# Side-chain changes in a minibinder against MPT46

The starting design is a 76-residue minibinder, three helices preceded by a long loop, set against MPT46 from Nocardia cyriacigeorgica. Every structure and outcome described here is a computational prediction, with no measurement behind it.

Target sequence: MFAEKSTDVVAVTGESFDREVLHADGPVLVDFWAPWCTTCRAMAPMIAELAAEHAGRLTVAAIDAAAHPEPAHDYGVVSIPSILLFSGGTVQKRIVGVHTKASLLRELSDFLAAHASSTENLSNRPELEA

Starting design: QPPKYKYKEKFSKEQIKKMLKRFAKRNKVKLKKDIDKQIDLAEKALKKLHEKLQKENINDLRPIWEEMDELVKQLQ

Modelled complex:
């Protein structure tokens, strides 16, 4: 139907969470939602836009935390909407509650600046050359 | 065009079985070999809980975890 935005957002389950989030090769944004959550629905277009805008730089995943409660339980996501930012299989940032797109972009930009170069270099982090 | 979103109506029995296994491990409960009855009970309980959360627009996930904890404790 209108699946274009779903192709930029990976729908993950309790079973696929390890593969799609924890073992991803780069930074991951995980959106925790539930079908009845009106504020989650309000944020969904912003999440899809962020995914399209950062394709190739960021994996954007979404999980129905009511149908797949295990990852939310494992990572202490008590309320929705919540966004977790993962890098290297660990949580780097938690964004809880309703946010504007501008607020999300600011949080994401800071996260990507901190983690984008580390996904390619295993040695150390020399002083930034620019 | 905004994405269309449709509420998912039910868990699969396979998903419920895995949820029960995970919560049983967390509660240190040994599951019996045949848990089909417990899967049916969990399906009914979760449906009722989801309907309540939906009706009241509750964004707290703890009631789902608490329901699963209760269900596995009934398994002994």
């Amino acid at each position: 139907m209108f699946a274009e935005k779903s192709t930029d957002v990976v729908a993950v389950t309790g079973e696929s969470f390890d593969r799609e989030v924890l073992h991803a090769d780069g930074p991951v944004l995980v959106d925790f939602w539930a079908p009845w959550c009106t504020t989650c629905r309000a944020m969904a277009p912003m999440i899809a836009e962020l995914a399209a805008e950062h394709a190739g730089r960021l994996t954007v995943a979404a999980i129905d935390a009511a149908a797949h409660p295990e990852p939310a339980h494992d990572y202490g996501v008590v309320s929705i909407p919540s966004i977790l930012l993962f890098s290297g299989g660990t949580v780097q940032k938690r964004i809880v509650g309703v946010h504007t797109k501008a607020s999300l972009l600011r949080e994401l930009s800071d996260f990507l600046a901190a983690h984008a170069s580390s996904t390619e270099n295993l040695s150390n982090r020399p002083e930034l050359e620019a | 065009q905004p994405p269309k979103y449709k509420y998912k109506e039910k868990f699969s029995k396979e998903q419920i079985k895995k949820m029960l296994k995970r919560f049983a491990k967390r509660n240190k409960v040994k599951l019996k070999k045949d848990i089909d009855k417990q899967i049916d009970l969990a399906e009914k309980a979760l449906k009722k809980l989801h309907e309540k959360l939906q009706k009241e627009n509750i964004n707290d996930l703890r009631p789902i975890w608490e329901e699963m904890d209760e269900l596995v404790k009934q398994l002994q």

The binder's opening loop lies across target W33, P35 and A67, while helix 1 runs past target E15 and the stretch from H68 to D74. Helix 2 and the following loop meet target W36, and helix 3 rests on a largely nonpolar surface that includes target A65, V77, V78 and I80. Each variant is compared with its parent, the best design up to that point.

## Q54→R/L61→E

Binder Q54, in helix 2, packs on target W36. L61, in helix 3, sits against target A65, V77, V78 and I80 and shares a backbone hydrogen bond with V78. The variant ranks far lower and has no reliable pose. Burying a carboxylate among nonpolar groups is a likely cause, although the two mutations are not separated here.

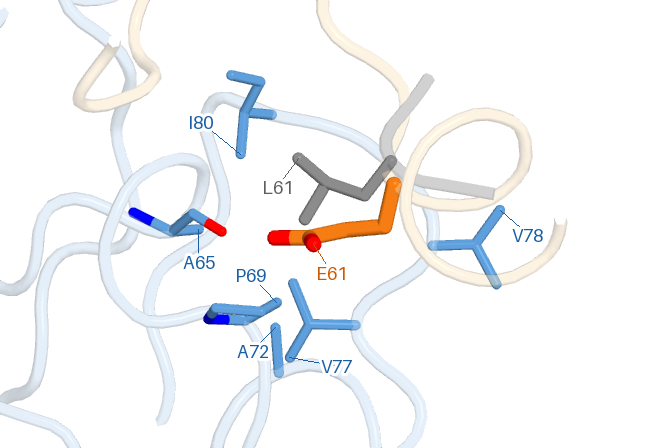
L61→E overlaid on the parent's pose near target A65, V77, V78 and I80, with the old side chain gray, the new one orange and target residues blue. Throughout, dashed lines are the polar contacts of just the one model drawn; the description keeps to bonds found in a majority of the models.

## K4→E/L53→K

K4, in the opening loop, makes no lasting contact, whereas L53 of helix 2 lies against target W36. Together the mutations rank lower. Lysine only grazes W36, the pose shifts, and helix 1 loses contacts with target E15, H68 and D74. Since E4 also stays clear of the target, the lost leucine packing is the likelier explanation.

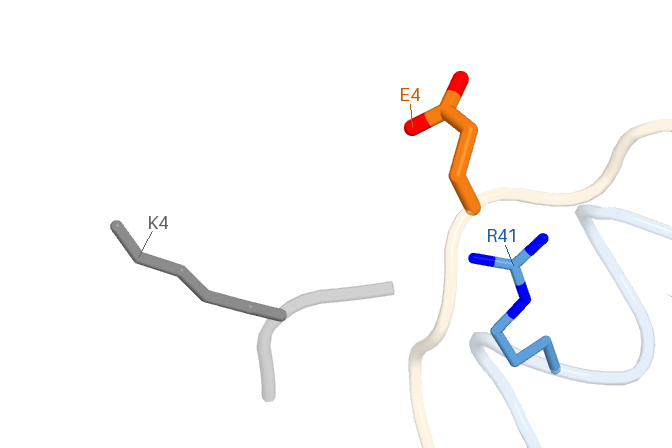
K4→E, shown with target R41.

## Y7→K/F11→K

Two aromatic residues of the opening loop are replaced: Y7, which packs on target P35, and F11, which packs on target A67. The result ranks far lower, and no binding mode is predicted with confidence. Flexible, charged lysines probably cover these nonpolar residues poorly, but either mutation could be responsible.

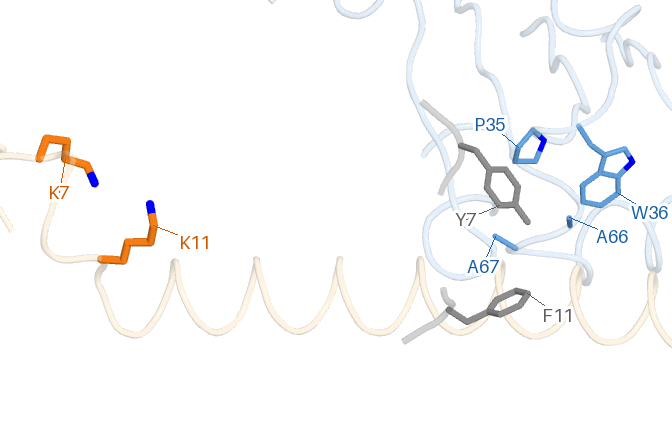
Y7→K/F11→K on the parent's pose, near target P35, W36 and A67.

## R26→L/W65→H

R26 of helix 1 packs on and hydrogen-bonds to target H73, and W65 of helix 3 spans target A72, H73, V77 and V78. This variant ranks far lower, with its placement uncertain. Leucine cannot form arginine's hydrogen bond, and histidine offers less nonpolar surface than tryptophan, so both may contribute.

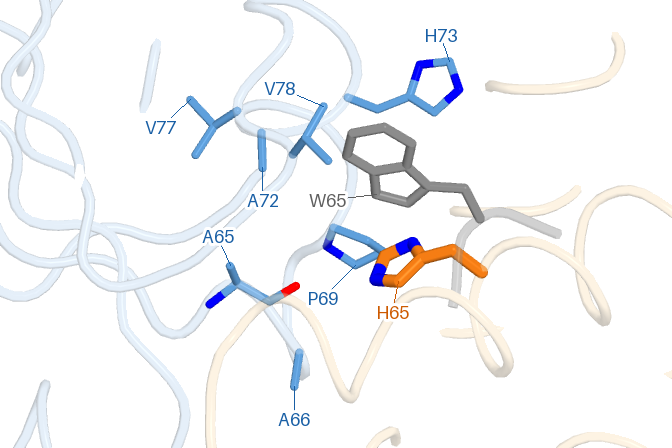
W65→H on the parent's pose, near target A72, H73, V77 and V78.

## F11→M

The loop's F11 contacts target A67. With methionine in its place, the rank is essentially unchanged. M11 keeps that contact, while binder F23 moves from target H73 to P69 and E70. A flexible nonpolar chain appears to cover the alanine about as well as a ring.

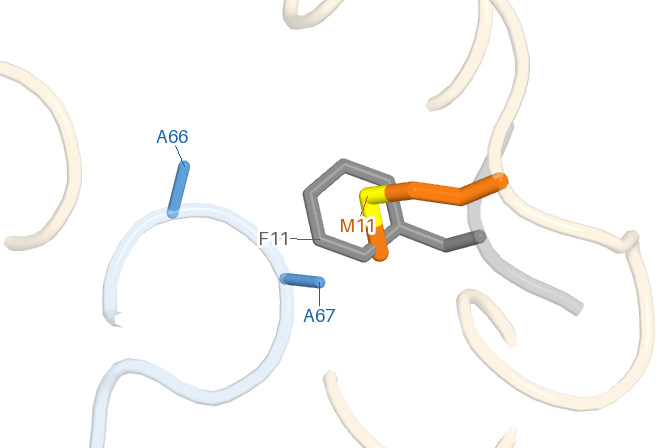
F11→M beside target A66 and A67.

## L61→Q

Here helix 3 changes only at L61, the leucine nestled among target A65, V77, V78 and I80. Glutamine ranks far lower and yields no dependable pose. Its size is similar, but its amide would probably be buried without partners, suggesting that even uncharged polarity is unwelcome here.

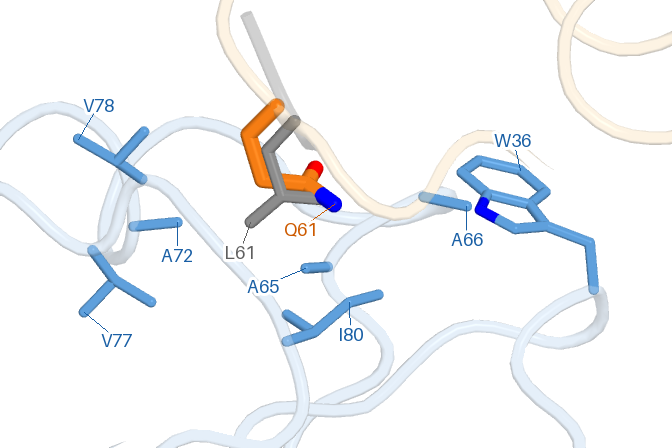
L61→Q among target A65, V77, V78 and I80.

## L53→G

This mutation removes the helix 2 side chain that leans on target W36. It ranks lower. Glycine scarcely reaches the tryptophan, and in the shifted pose binder H50 and N59 lose target A66 and C37, respectively. Glycine may also loosen the helix, but the similar result with lysine points to lost packing.

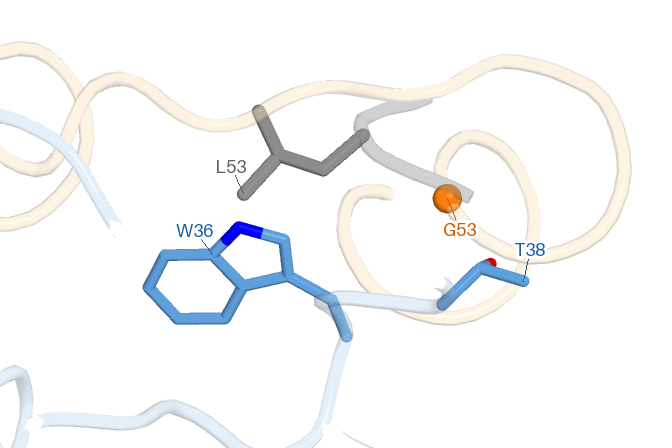
L53→G near target W36 and T38.

## P3→L

P3, near the binder's N terminus, only brushes target F2. The leucine variant ranks level with the parent. L3 makes glancing contact with target D8, and the pose shifts: binder Y5 gains target V9 and A62, while helix 1 loses contacts with target E15 and H68. These exchanges may offset one another.

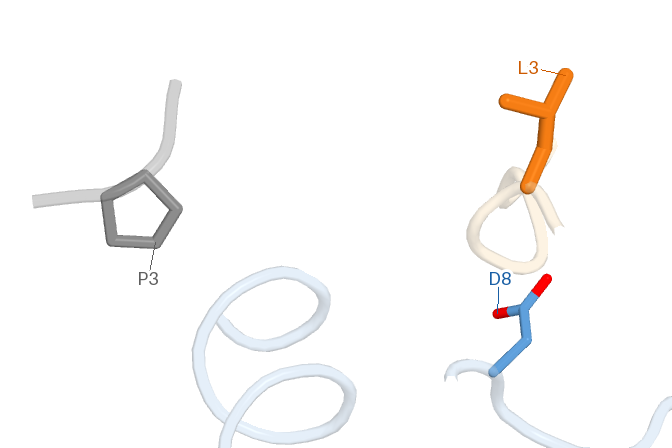
P3→L near target D8.

## Y5→L

In the opening loop, Y5 packs against target W33 and P35. Substituting leucine lowers the rank. The pose moves, leaving L5 with only a faint contact to target E4. A broad aromatic ring seems better suited to holding the loop against tryptophan and proline.

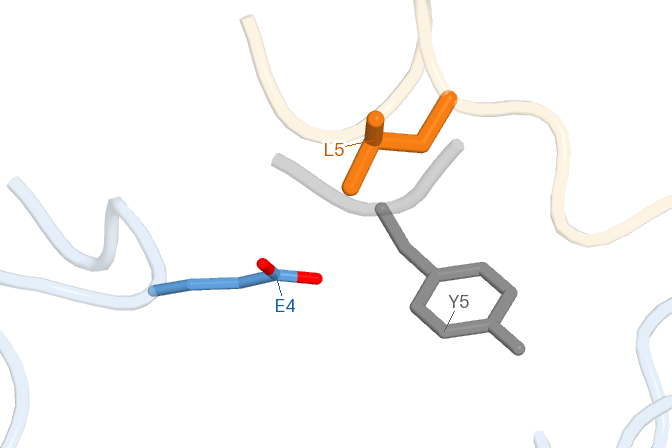
Y5→L near target E4.

## H50→F

H50, in helix 2, rests on target W36 and A66. The variant ranks higher and becomes the parent. F50 touches the same residues, plausibly matching their nonpolar surfaces better than a polar imidazole does. Helix 1 also readjusts, with binder R22 trading its salt bridge to target D74 for one to E70.

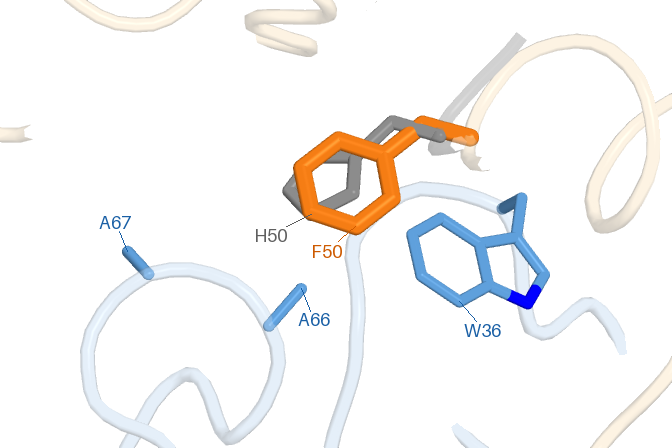
H50→F beside target W36, A66 and A67.

## N59→Q

In the loop before helix 3, N59 packs on target C37 and I80 and bonds backbone to backbone with I80. Lengthening it leaves the rank about the same, so the parent stays. Q59 retains the I80 contacts and exchanges C37 packing for a hydrogen bond to target T39, apparently an even trade.

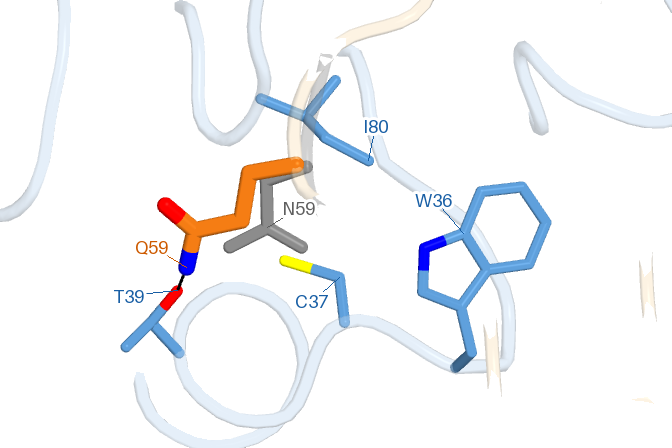
N59→Q near target C37, T39 and I80.

## I58→W

I58, in the same loop, holds target W36 through a backbone hydrogen bond. Tryptophan here ranks far lower, and the complex has no trustworthy pose. The backbone could in principle still bond, so the bulky ring may be crowding the interface or distorting the loop.

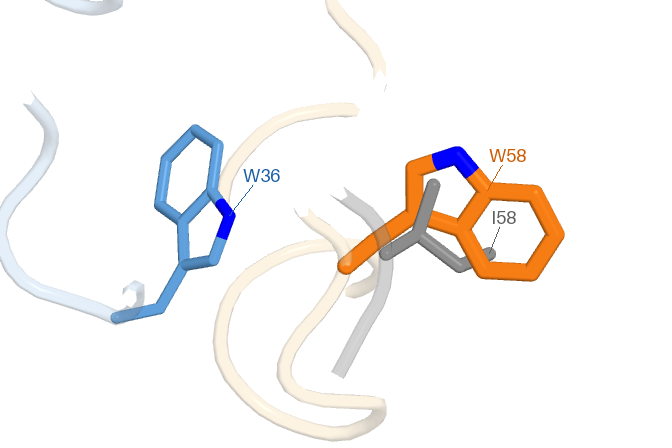
I58→W beside target W36.

## P3→I/M19→L

The terminal loop's P3 has no stable contact in this parent, and M19 of helix 1 packs on target P69. The pair ranks lower. I3 remains free, L19 touches target P69 and E70, and binder I64 loses target W36. Branched leucine may fit less easily than methionine, though the contacts give no clear cause.

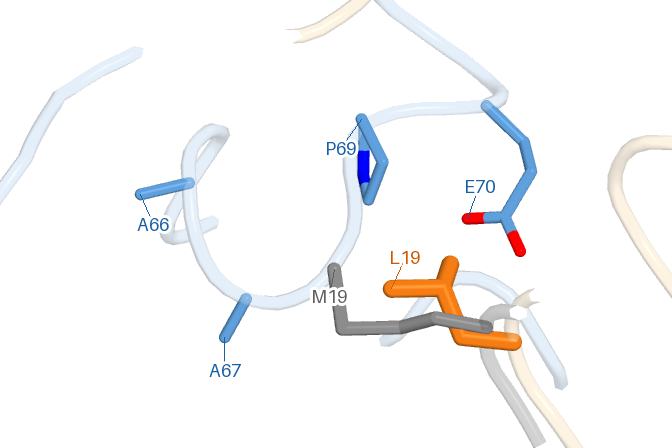
M19→L near target A67, P69 and E70.

## P3→I

The mutation at P3, which has no persistent partner on the target, now appears alone. It makes no appreciable difference to the rank, and isoleucine likewise stays off the target. This implicates M19→L in the preceding decline.

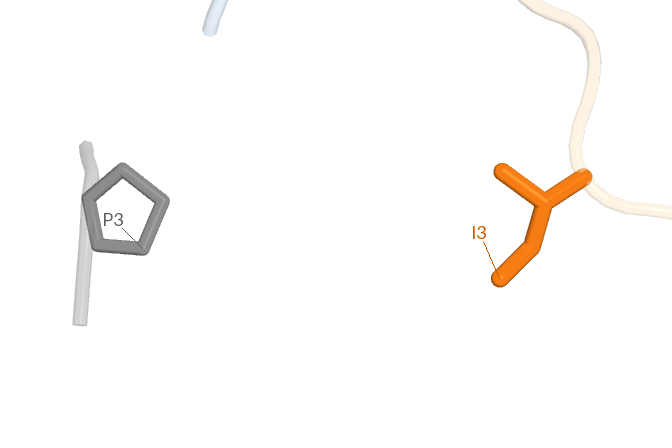
P3→I, with no target residue close enough to draw.

## F11→Y/N59→Q

Both mutations lie in loops, where F11 packs on target A67, and N59 packs on target C37 and I80 and bonds to the I80 backbone. The combination ranks higher, and both are carried forward. Y11 packs on target P35, D64 and A67 and hydrogen-bonds to D64, while Q59 bonds to target T39 and the I80 backbone. The pose shifts, bringing binder Y5 onto target A11 and A62 and giving binder Y7 a hydrogen bond to target D31. Because N59→Q alone was neutral, the new hydroxyl is the likely source of the gain, although it may depend on Q59.

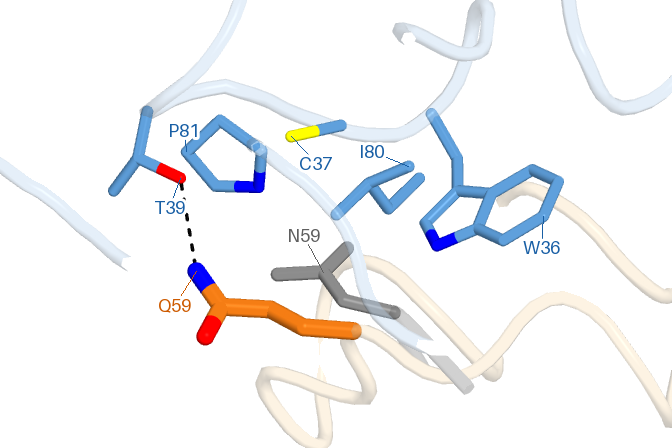
N59→Q near target C37, T39, I80 and P81.

## M19→F/D60→S

M19 of helix 1 now packs on target A67, and D60, just before helix 3, lightly touches target W36, V78 and S79. The variant ranks far lower. F19 contacts target A66 and A67, S60 stays peripheral, and binder Y5 and Q54 lose target A11 and T38, respectively. These modest changes hardly explain so large a drop, though crowding by the ring or a less stable start to helix 3 might.

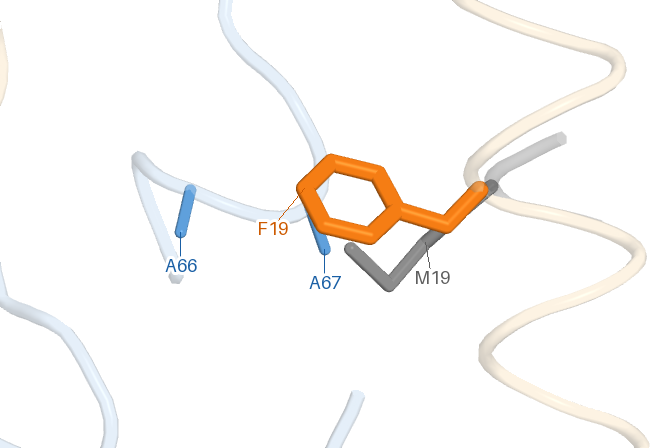
M19→F beside target A66 and A67.

## Q54→R/W65→F

In this parent, Q54 of helix 2 packs on target T38, while W65 of helix 3 packs on target P69 and A72 and hydrogen-bonds to the target's A65 backbone. A lower rank follows. R54 lies on target W36, and F65 extends to target H73, V77 and V78 but cannot donate the hydrogen bond. The pose shifts, and binder Y7 loses its bond to target D31. The missing indole NH may matter more than the added packing, although arginine could share the blame.

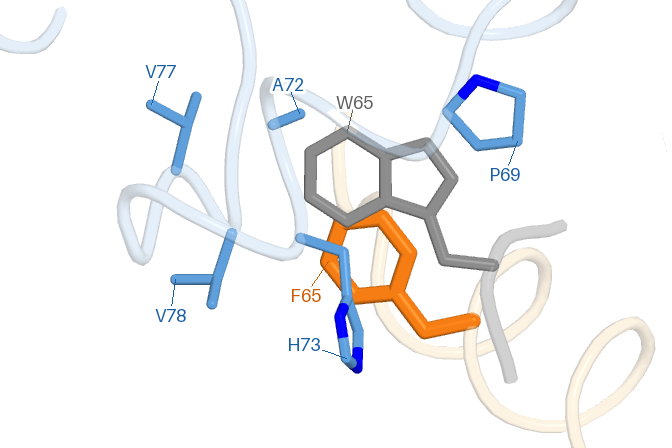
W65→F near target P69, A72, H73, V77 and V78.

## E9→D/L61→V

E9, in the opening loop, packs on and forms a salt bridge with target R41, and L61 of helix 3 contacts target A65, V77, V78 and I80. Shortening both gives a variant that ranks far lower. D9 no longer holds R41, and V61 keeps its backbone bond but packs only on V77 and I80. In the shifted pose, binder Y7 also loses target D31 and W33. Insufficient reach at either position could be responsible.

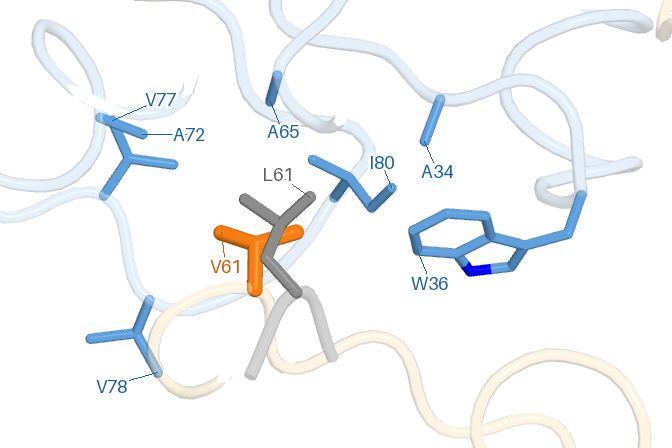
L61→V among target A65, V77, V78 and I80.

## The final design and what MPT46 favors

The best design carries F11→Y/H50→F/N59→Q. It ranks far higher than the start, and its interface is predicted with confidence.

Final design: QPPKYKYKEKYSKEQIKKMLKRFAKRNKVKLKKDIDKQIDLAEKALKKLFEKLQKENIQDLRPIWEEMDELVKQLQ

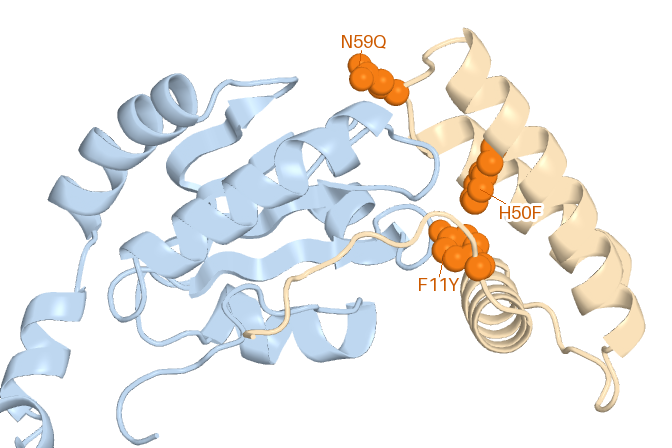
The final complex, with the target pale blue, the binder pale orange and the side chains that differ from the start as orange spheres.

The predictions favor nonpolar packing at two neighboring sites. Target A65, V77, V78 and I80 are best served by leucine at binder position 61, with backbone hydrogen bonds from positions 59 and 61 to I80 and V78. Around target W36, the preference is for phenylalanine at binder position 50, leucine at 53 and isoleucine, bonding through its backbone, at 58.

Aromatic residues that also form hydrogen bonds complete the modelled interface: binder Y5 to target W33, Y7 to target D31, Y11 to target D64 and W65 to the target's A65 backbone. Binder E9 reaching target R41 and M19 lying on target A67 also appear worth keeping, although the evidence for positions 7, 9, 19 and 65 comes from paired mutations. Position 3 tolerates leucine or isoleucine, and 59 accepts either amide.

The predictions disfavor polar side chains at binder position 61, loss of the leucine at 53, extra bulk at 58 and removal of the ring at 5. More tentatively, they argue against lysines in place of the loop's aromatic residues and against shortening the side chains at 9 and 61.